User: The target is a thioredoxin-like fold domain-containing protein from Pseudomonadota.

Target sequence: MMKYIRSGLFALCIWMLSGLAVANPNIVSFAKNLHADAQLARQKGVPVLIIFTSLDCGYCERVMKDYLIPMQHNPDSAKKVLIRRVEISSDKPLIGFDGKQITSQQYAALMKIKLTPTIIVFTPDGMPAGDPLVGLGPEDYYGGYLDAAIDAGLTKMRPAAH

Starting minibinder: MRIRTLNDLFDFLKREEIREFFSEEYWRRFERVVDHMRRLYSGSPDNKNGLFVIDAETAEQLLHNLVFKYGVRLPEENYERFLRLLRRAFE

Predicted complex (target, then binder):
Amino acid sequence: MMKYIRSGLFALCIWMLSGLAVANPNIVSFAKNLHADAQLARQKGVPVLIIFTSLDCGYCERVMKDYLIPMQHNPDSAKKVLIRRVEISSDKPLIGFDGKQITSQQYAALMKIKLTPTIIVFTPDGMPAGDPLVGLGPEDYYGGYLDAAIDAGLTKMRPAAH
Amino acid sequence: MRIRTLNDLFDFLKREEIREFFSEEYWRRFERVVDHMRRLYSGSPDNKNGLFVIDAETAEQLLHNLVFKYGVRLPEENYERFLRLLRRAFE
């Protein structure tokens, strides 16, 4: 009796969560609400990676296609990081990590980003976890430095030790 | 000696006095990374005809990557001297 009730309720919750939680891993989502993204990142225990992009930036698209989108498809890397895109010239509204509304352009200016692609990994409090990755680095190194940036963010997600 | 464009920055980074901050091994790696970045941005719409204007702050962000990432390393004292030289080139 109780086994069937628990199983049915659990299956229903899975369906609801699956329908609400499905992100499209074939794109790098534009940031719309970094405050909400930070809450999700805290819940998952992961940093937030932001790629800053510009219009007609072929190397931005290469970083997303060859590195970030594959990471969203790979379960081992998808568990480690929440990935968002900010267009540096866009007037679209963005809620920042602090909960205040600005534009994507204003946020990129606050972060002092002019060269794209640029990647910064953030802890959920909105602080950079390490230095930016500026440009698309050499192929034999870039993936390793991207992984290192994410791992630095994960390290800072651990509870503080004395 | 003044830097106004991104291409001016790449030319500056290849000057003889910059080589002195590096060991021979790290100089070769630094040159390769600078050449890679020059090639990357030479085809960029933002740098069409070599007209992308760069400021000192953006140049410093890129420099930090070039001297501490991608197989390059620079002692902190030499990096601070390099930064001072870079900043003067924007004056």

All structures and effects here come from computation, with none measured by experiment.

The first trial is Y70G, in a binder loop. What happens?

Advisor: Y70G is expected to reduce affinity sharply. The binder's Tyr70 rests against the target's Gly137, Pro138, Tyr141, Tyr142 and Tyr145, and its backbone hydrogen-bonds to Tyr145. With glycine, no reliable binding arrangement emerges, suggesting that this aromatic patch needs the ring.

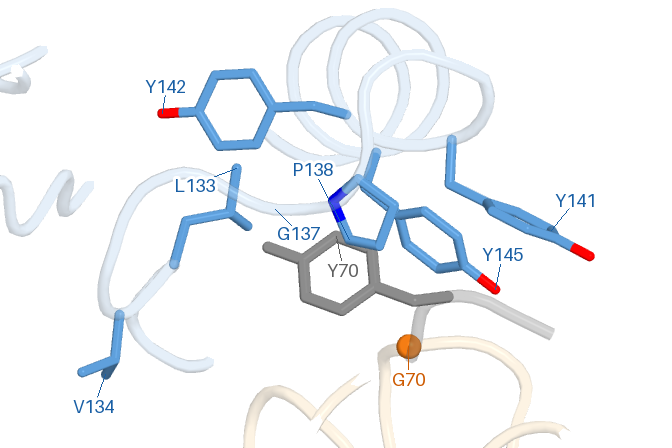
Y70G overlaid on the parent's pose near target Pro138, Tyr141, Tyr142 and Tyr145, with the old side chain gray, the new residue orange and the target blue. In every panel, a dashed line is a polar contact in that particular model; some don't hold up in repeat predictions, and the text doesn't count them.

User: What about N65Y, in helix 4?

Advisor: It is predicted to be very harmful. The binder's Asn65 hydrogen-bonds to the backbone of target Pro132 and Val134 and lies against Val134. Tyrosine leaves the complex without a dependable pose, probably because it is too bulky to sit so near the target's main chain.

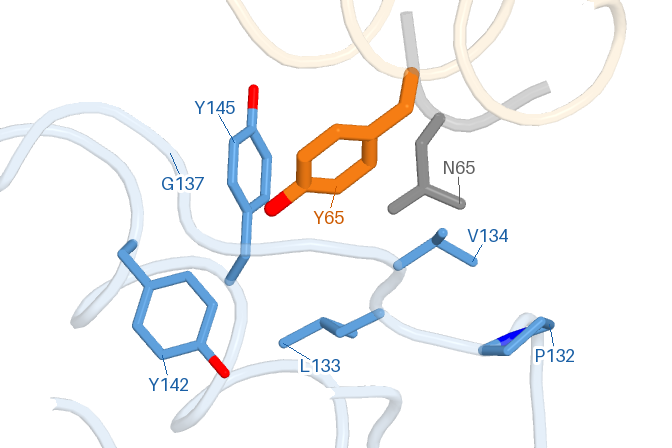
N65Y with target Pro132, Leu133 and Val134.

User: How does L40D, in helix 3, fare?

Advisor: This substitution is expected to reduce affinity greatly. The binder's Leu40 nestles against target Tyr59 and Leu136, whereas the aspartate variant cannot be placed with confidence. A short, charged side chain likely pays heavily for shedding water beside these largely nonpolar residues.

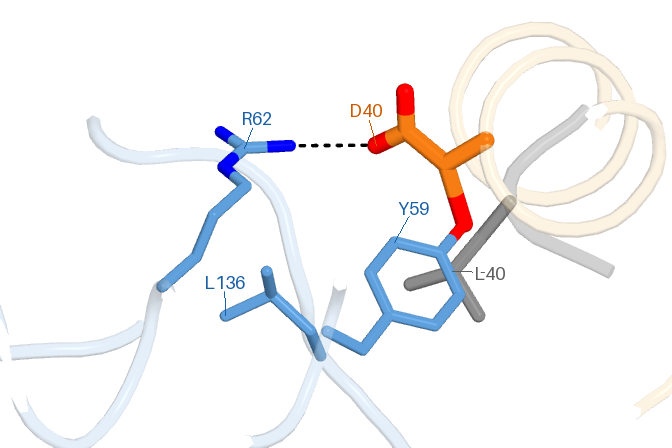
L40D with target Tyr59, Arg62 and Leu136.

User: And V33A, in the same helix?

Advisor: V33A is predicted to be strongly harmful. The binder's Val33 only grazes target Pro138, and alanine makes no consistent contact. The backbone hydrogen bond from binder Tyr70 to target Tyr145 also disappears. These small changes do not readily explain so large an effect, though valine may support the binder's own packing.

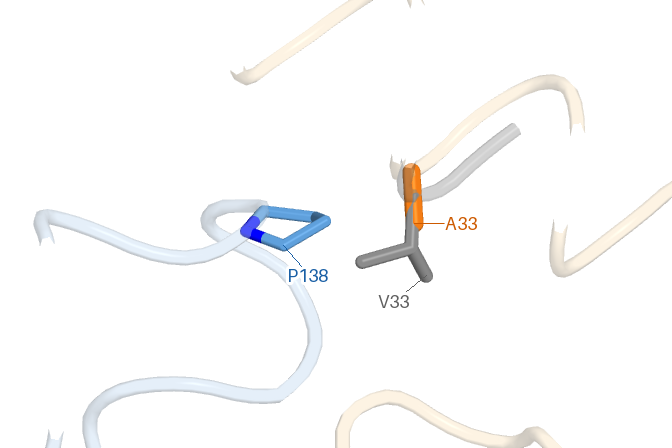
V33A with target Pro138.

User: What does the loop substitution K69L do?

Advisor: It is expected to reduce affinity substantially. The binder's Lys69 lies along target Leu133 and Tyr145. Leucine keeps Tyr145 and adds a backbone hydrogen bond to it, but loses Leu133, perhaps for lack of reach.

Elsewhere, binder Thr58 gains contact with target Lys114, but binder Asp55 loses its salt bridge to that lysine. Binder Leu62 and Tyr70 also part from target Leu115 and Tyr142, respectively.

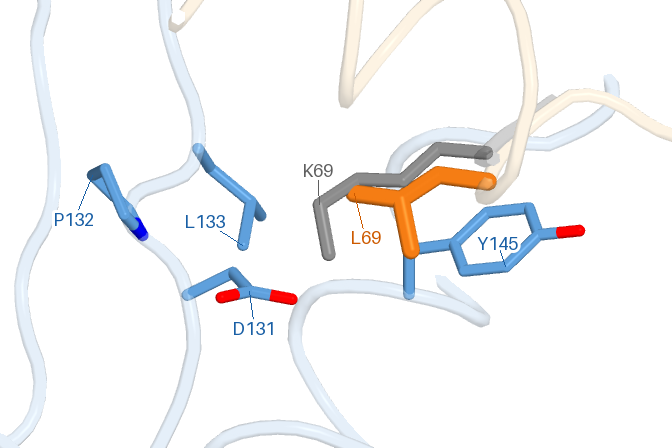
K69L with target Leu133 and Tyr145.

User: How about E57R, in helix 4?

Advisor: The substitution is predicted to be harmful. The binder's Glu57 forms a salt bridge with target Lys112. Arginine still touches that lysine but brings a like charge close to it, so repulsion is the likely cause. The salt bridge between binder Asp55 and target Lys114 goes too.

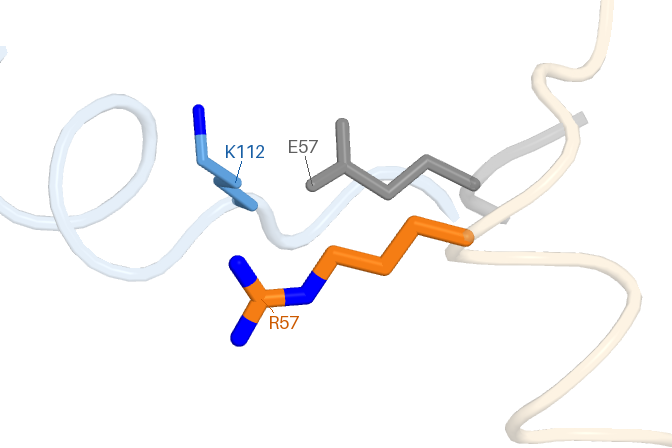
E57R with target Lys112.

User: What is the effect of H36R, in helix 3?

Advisor: H36R is expected to reduce affinity severely. The binder's His36 hydrogen-bonds to the backbone of target Leu136 and fits against Gly137 and Pro138. No trustworthy pose is found with arginine. It can also donate hydrogen bonds, but its long, charged side chain probably cannot reproduce the compact ring's fit.

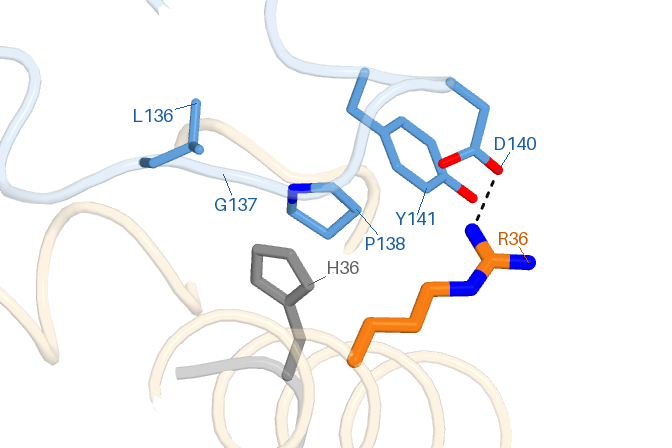
H36R with target Leu136, Gly137 and Pro138.

User: What happens with K69Q?

Advisor: Glutamine here is predicted to be very harmful. Like leucine, it touches target Tyr145 and bonds to it through the backbone, but gives up Leu133. Binder Gly71 gains a backbone hydrogen bond to Tyr145, while binder Tyr70 again loses target Tyr142. The shared pattern suggests that lysine's length, and possibly its charge, helps seat this loop.

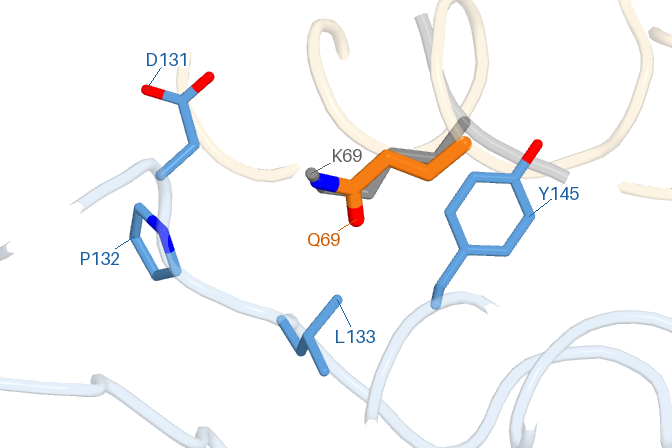
K69Q with target Leu133 and Tyr145.

User: And N65S?

Advisor: N65S is predicted to be harmless, though it does not replace the parent. Serine keeps asparagine's hydrogen bonds to the backbone of target Pro132 and Val134, without the packing on Val134. Set beside the tyrosine result, this suggests that the site needs a small polar group.

Nearby, binder Met37 gains contact with target Gly135. Binder Tyr70 picks up target Leu133 and a hydrogen bond to the Val134 backbone, while losing its own backbone bond to Tyr145.

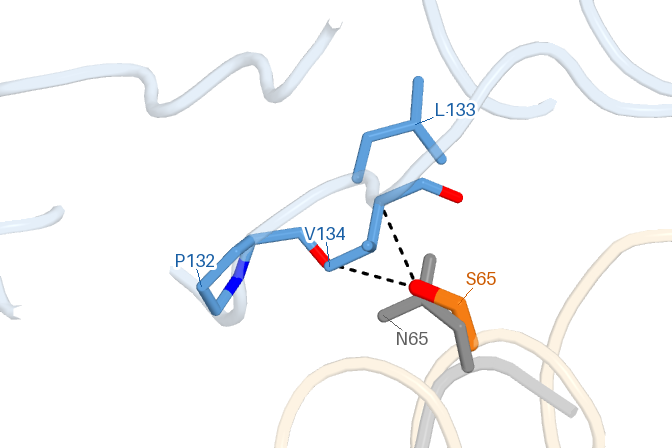
N65S with target Pro132, Leu133 and Val134.

User: How does Y41R, in helix 3, compare with the parent?

Advisor: It is expected to reduce affinity by a wide margin. The binder's Tyr41 leans on target Leu115 and hydrogen-bonds to the backbone of Thr116. The arginine variant has no convincing placement. Tyrosine offers a rigid nonpolar surface with a polar tip, which a flexible, charged chain probably cannot mimic.

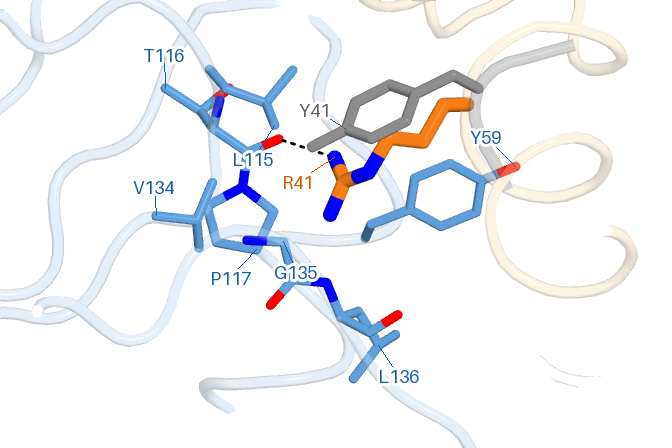
Y41R with target Leu115 and Thr116.

User: What about L40I?

Advisor: This one is predicted to be harmless, with no clear gain, so the parent stays. Isoleucine contacts target Tyr59 and Leu136 just as leucine does. The site appears to tolerate different branching in a nonpolar side chain of the same size.

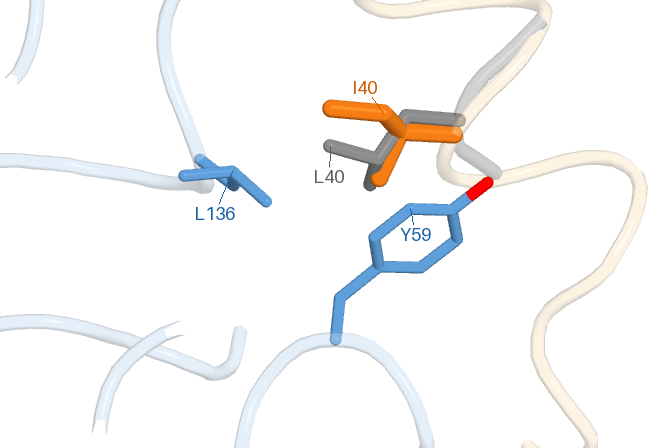
L40I with target Tyr59 and Leu136.

User: And L40Q?

Advisor: L40Q is expected to enhance affinity, and this variant becomes the parent. Glutamine retains the contacts with target Tyr59 and Leu136, reaches Gly135 and adds a hydrogen bond to the Leu136 backbone. Unlike aspartate, it is neutral and apparently long enough to cover the nonpolar surface while giving its polar end a partner.

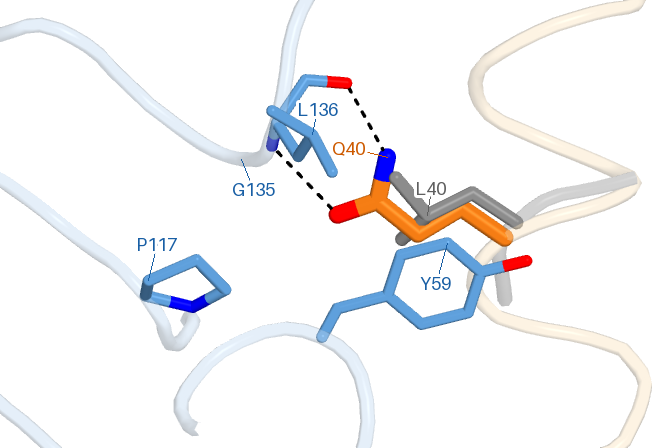
L40Q with target Tyr59, Gly135 and Leu136.

User: What does H64N, in helix 4, do to this parent?

Advisor: It is predicted to be harmless but no better, and is not carried forward. The binder's His64 touches target Asp131, and asparagine keeps that contact while adding a hydrogen bond. Meanwhile, binder Tyr41 loses its bond to the backbone of target Thr116, so the changes may offset each other.

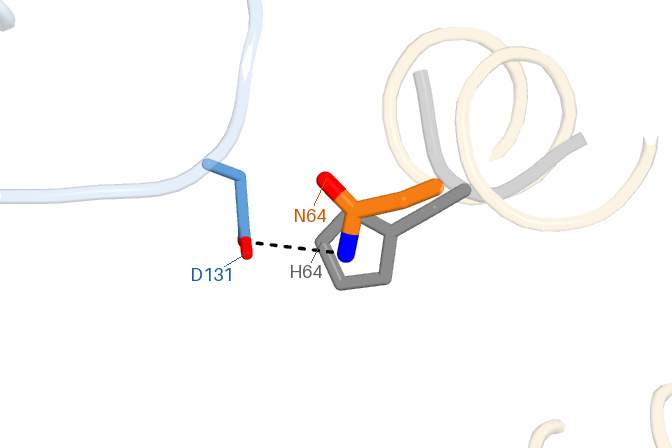
H64N with target Asp131.

User: How does the loop substitution G71Y fare?

Advisor: G71Y is expected to reduce affinity markedly. The binder's Gly71 only brushes target Tyr141 and Tyr145. The new ring lies against both, but binder Tyr70 loses target Tyr141, Tyr142 and its backbone bond to Tyr145. Binder Asn65 gains contact with target Leu133, and binder Lys69 gains a backbone bond to Tyr145, evidently without compensating. The added tyrosine seems to displace a better-placed neighbor.

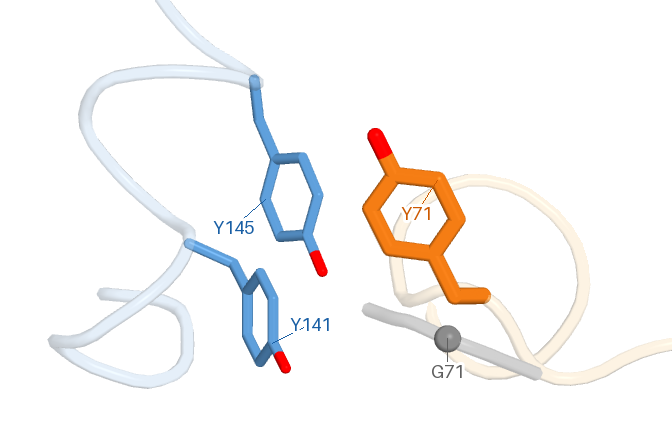
G71Y with target Tyr141 and Tyr145.

User: What about M37Q, in helix 3?

Advisor: That substitution is predicted to be harmful. The binder's Met37 makes only glancing contact with target Val134, Leu136 and Gly137. Glutamine hydrogen-bonds to the Val134 backbone, while binder Tyr41 loses its bond to target Thr116. H64N tolerates that same loss, so the cause may instead be a polar group that brings too little packing to this spot.

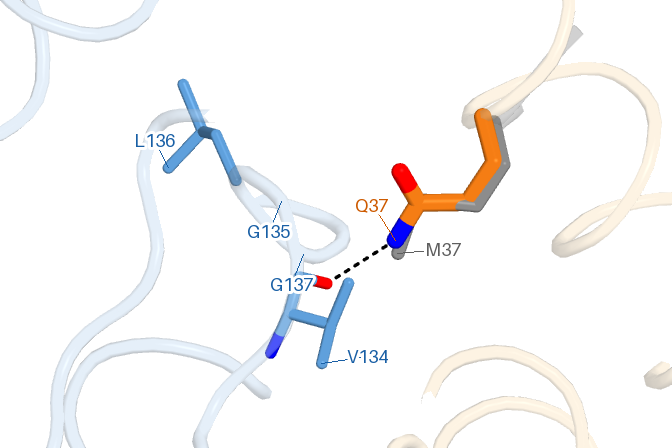
M37Q with target Val134, Gly135, Leu136 and Gly137.

User: And M37Y?

Advisor: M37Y is predicted to be helpful, and it is carried into the parent alongside L40Q. Tyrosine also hydrogen-bonds to the backbone of target Val134, and it settles against Val134, Gly135 and Gly137, although binder Gln40 loses contact with Gly135. Glycines leave the target's main chain exposed to a flat ring, and this extra packing probably separates tyrosine from glutamine.

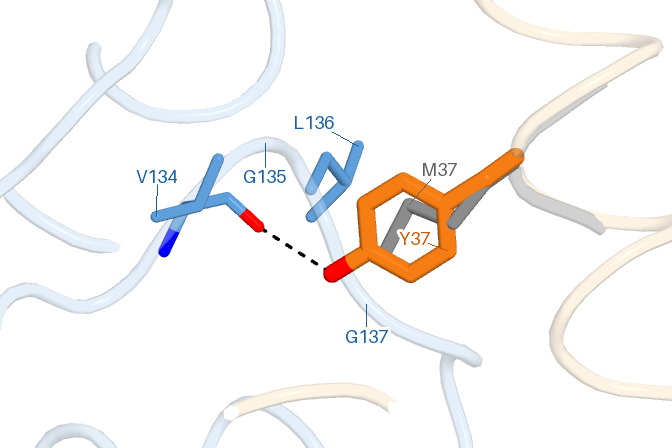
M37Y with target Val134, Gly135 and Gly137.

User: What is the effect of R39N, in the same helix?

Advisor: R39N is predicted to be harmless, with no real benefit, and the parent is unchanged. Arginine and asparagine both merely skim target Tyr59, so this binder position seems to contribute little.

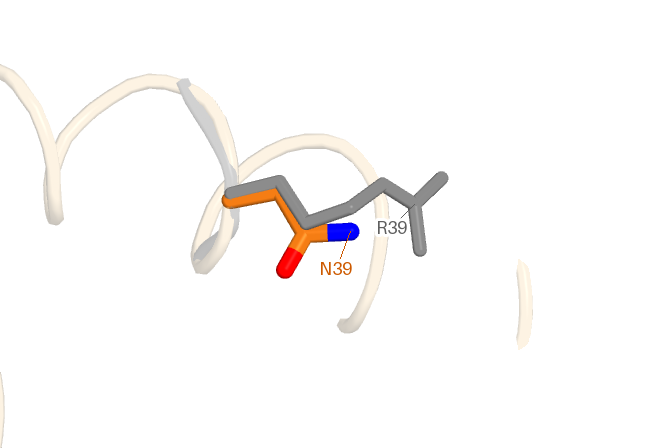
R39N, with no target residue near enough to be drawn.

User: Which design is best overall?

Advisor: The M37Y/L40Q variant, whose substitutions together are expected to enhance affinity greatly over the starting design. Its interface is modelled with confidence.

Final sequence: MRIRTLNDLFDFLKREEIREFFSEEYWRRFERVVDHYRRQYSGSPDNKNGLFVIDAETAEQLLHNLVFKYGVRLPEENYERFLRLLRRAFE

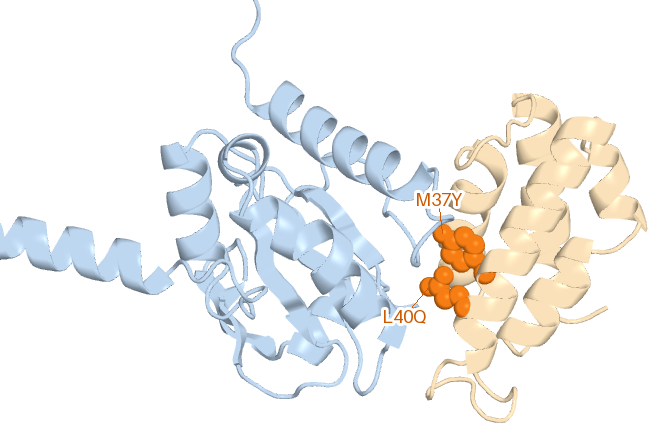
The whole final complex, with the target pale blue, the binder pale orange and the side chains that differ from the start as orange spheres.

User: What does this target want from a binder?

Advisor: The predictions favor side chains that fit closely against the target loop from Pro132 to Pro138 while hydrogen-bonding to its backbone. On the binder, that means a compact histidine at 36, tyrosine at 37, glutamine at 40 and a small polar residue, asparagine or serine, at 65.

Around that loop, they favor binder Tyr41 against target Leu115 and Thr116, and an acidic residue at binder position 57 facing target Lys112. They also favor binder Tyr70 on the target's tyrosine patch, flanked by a long Lys69 and a small Gly71. Binder Val33 is worth keeping despite its slight contact, while positions 39 and 64 tolerate asparagine.

The predictions disfavor arginine at binder positions 36, 41 and 57, aspartate at 40, bulky rings at 65 and 71, and shorter neutral side chains at 69. An added hydrogen bond is not enough by itself, as M37Q and H64N show. It appears to help when it comes with good packing and leaves the neighboring anchors in place.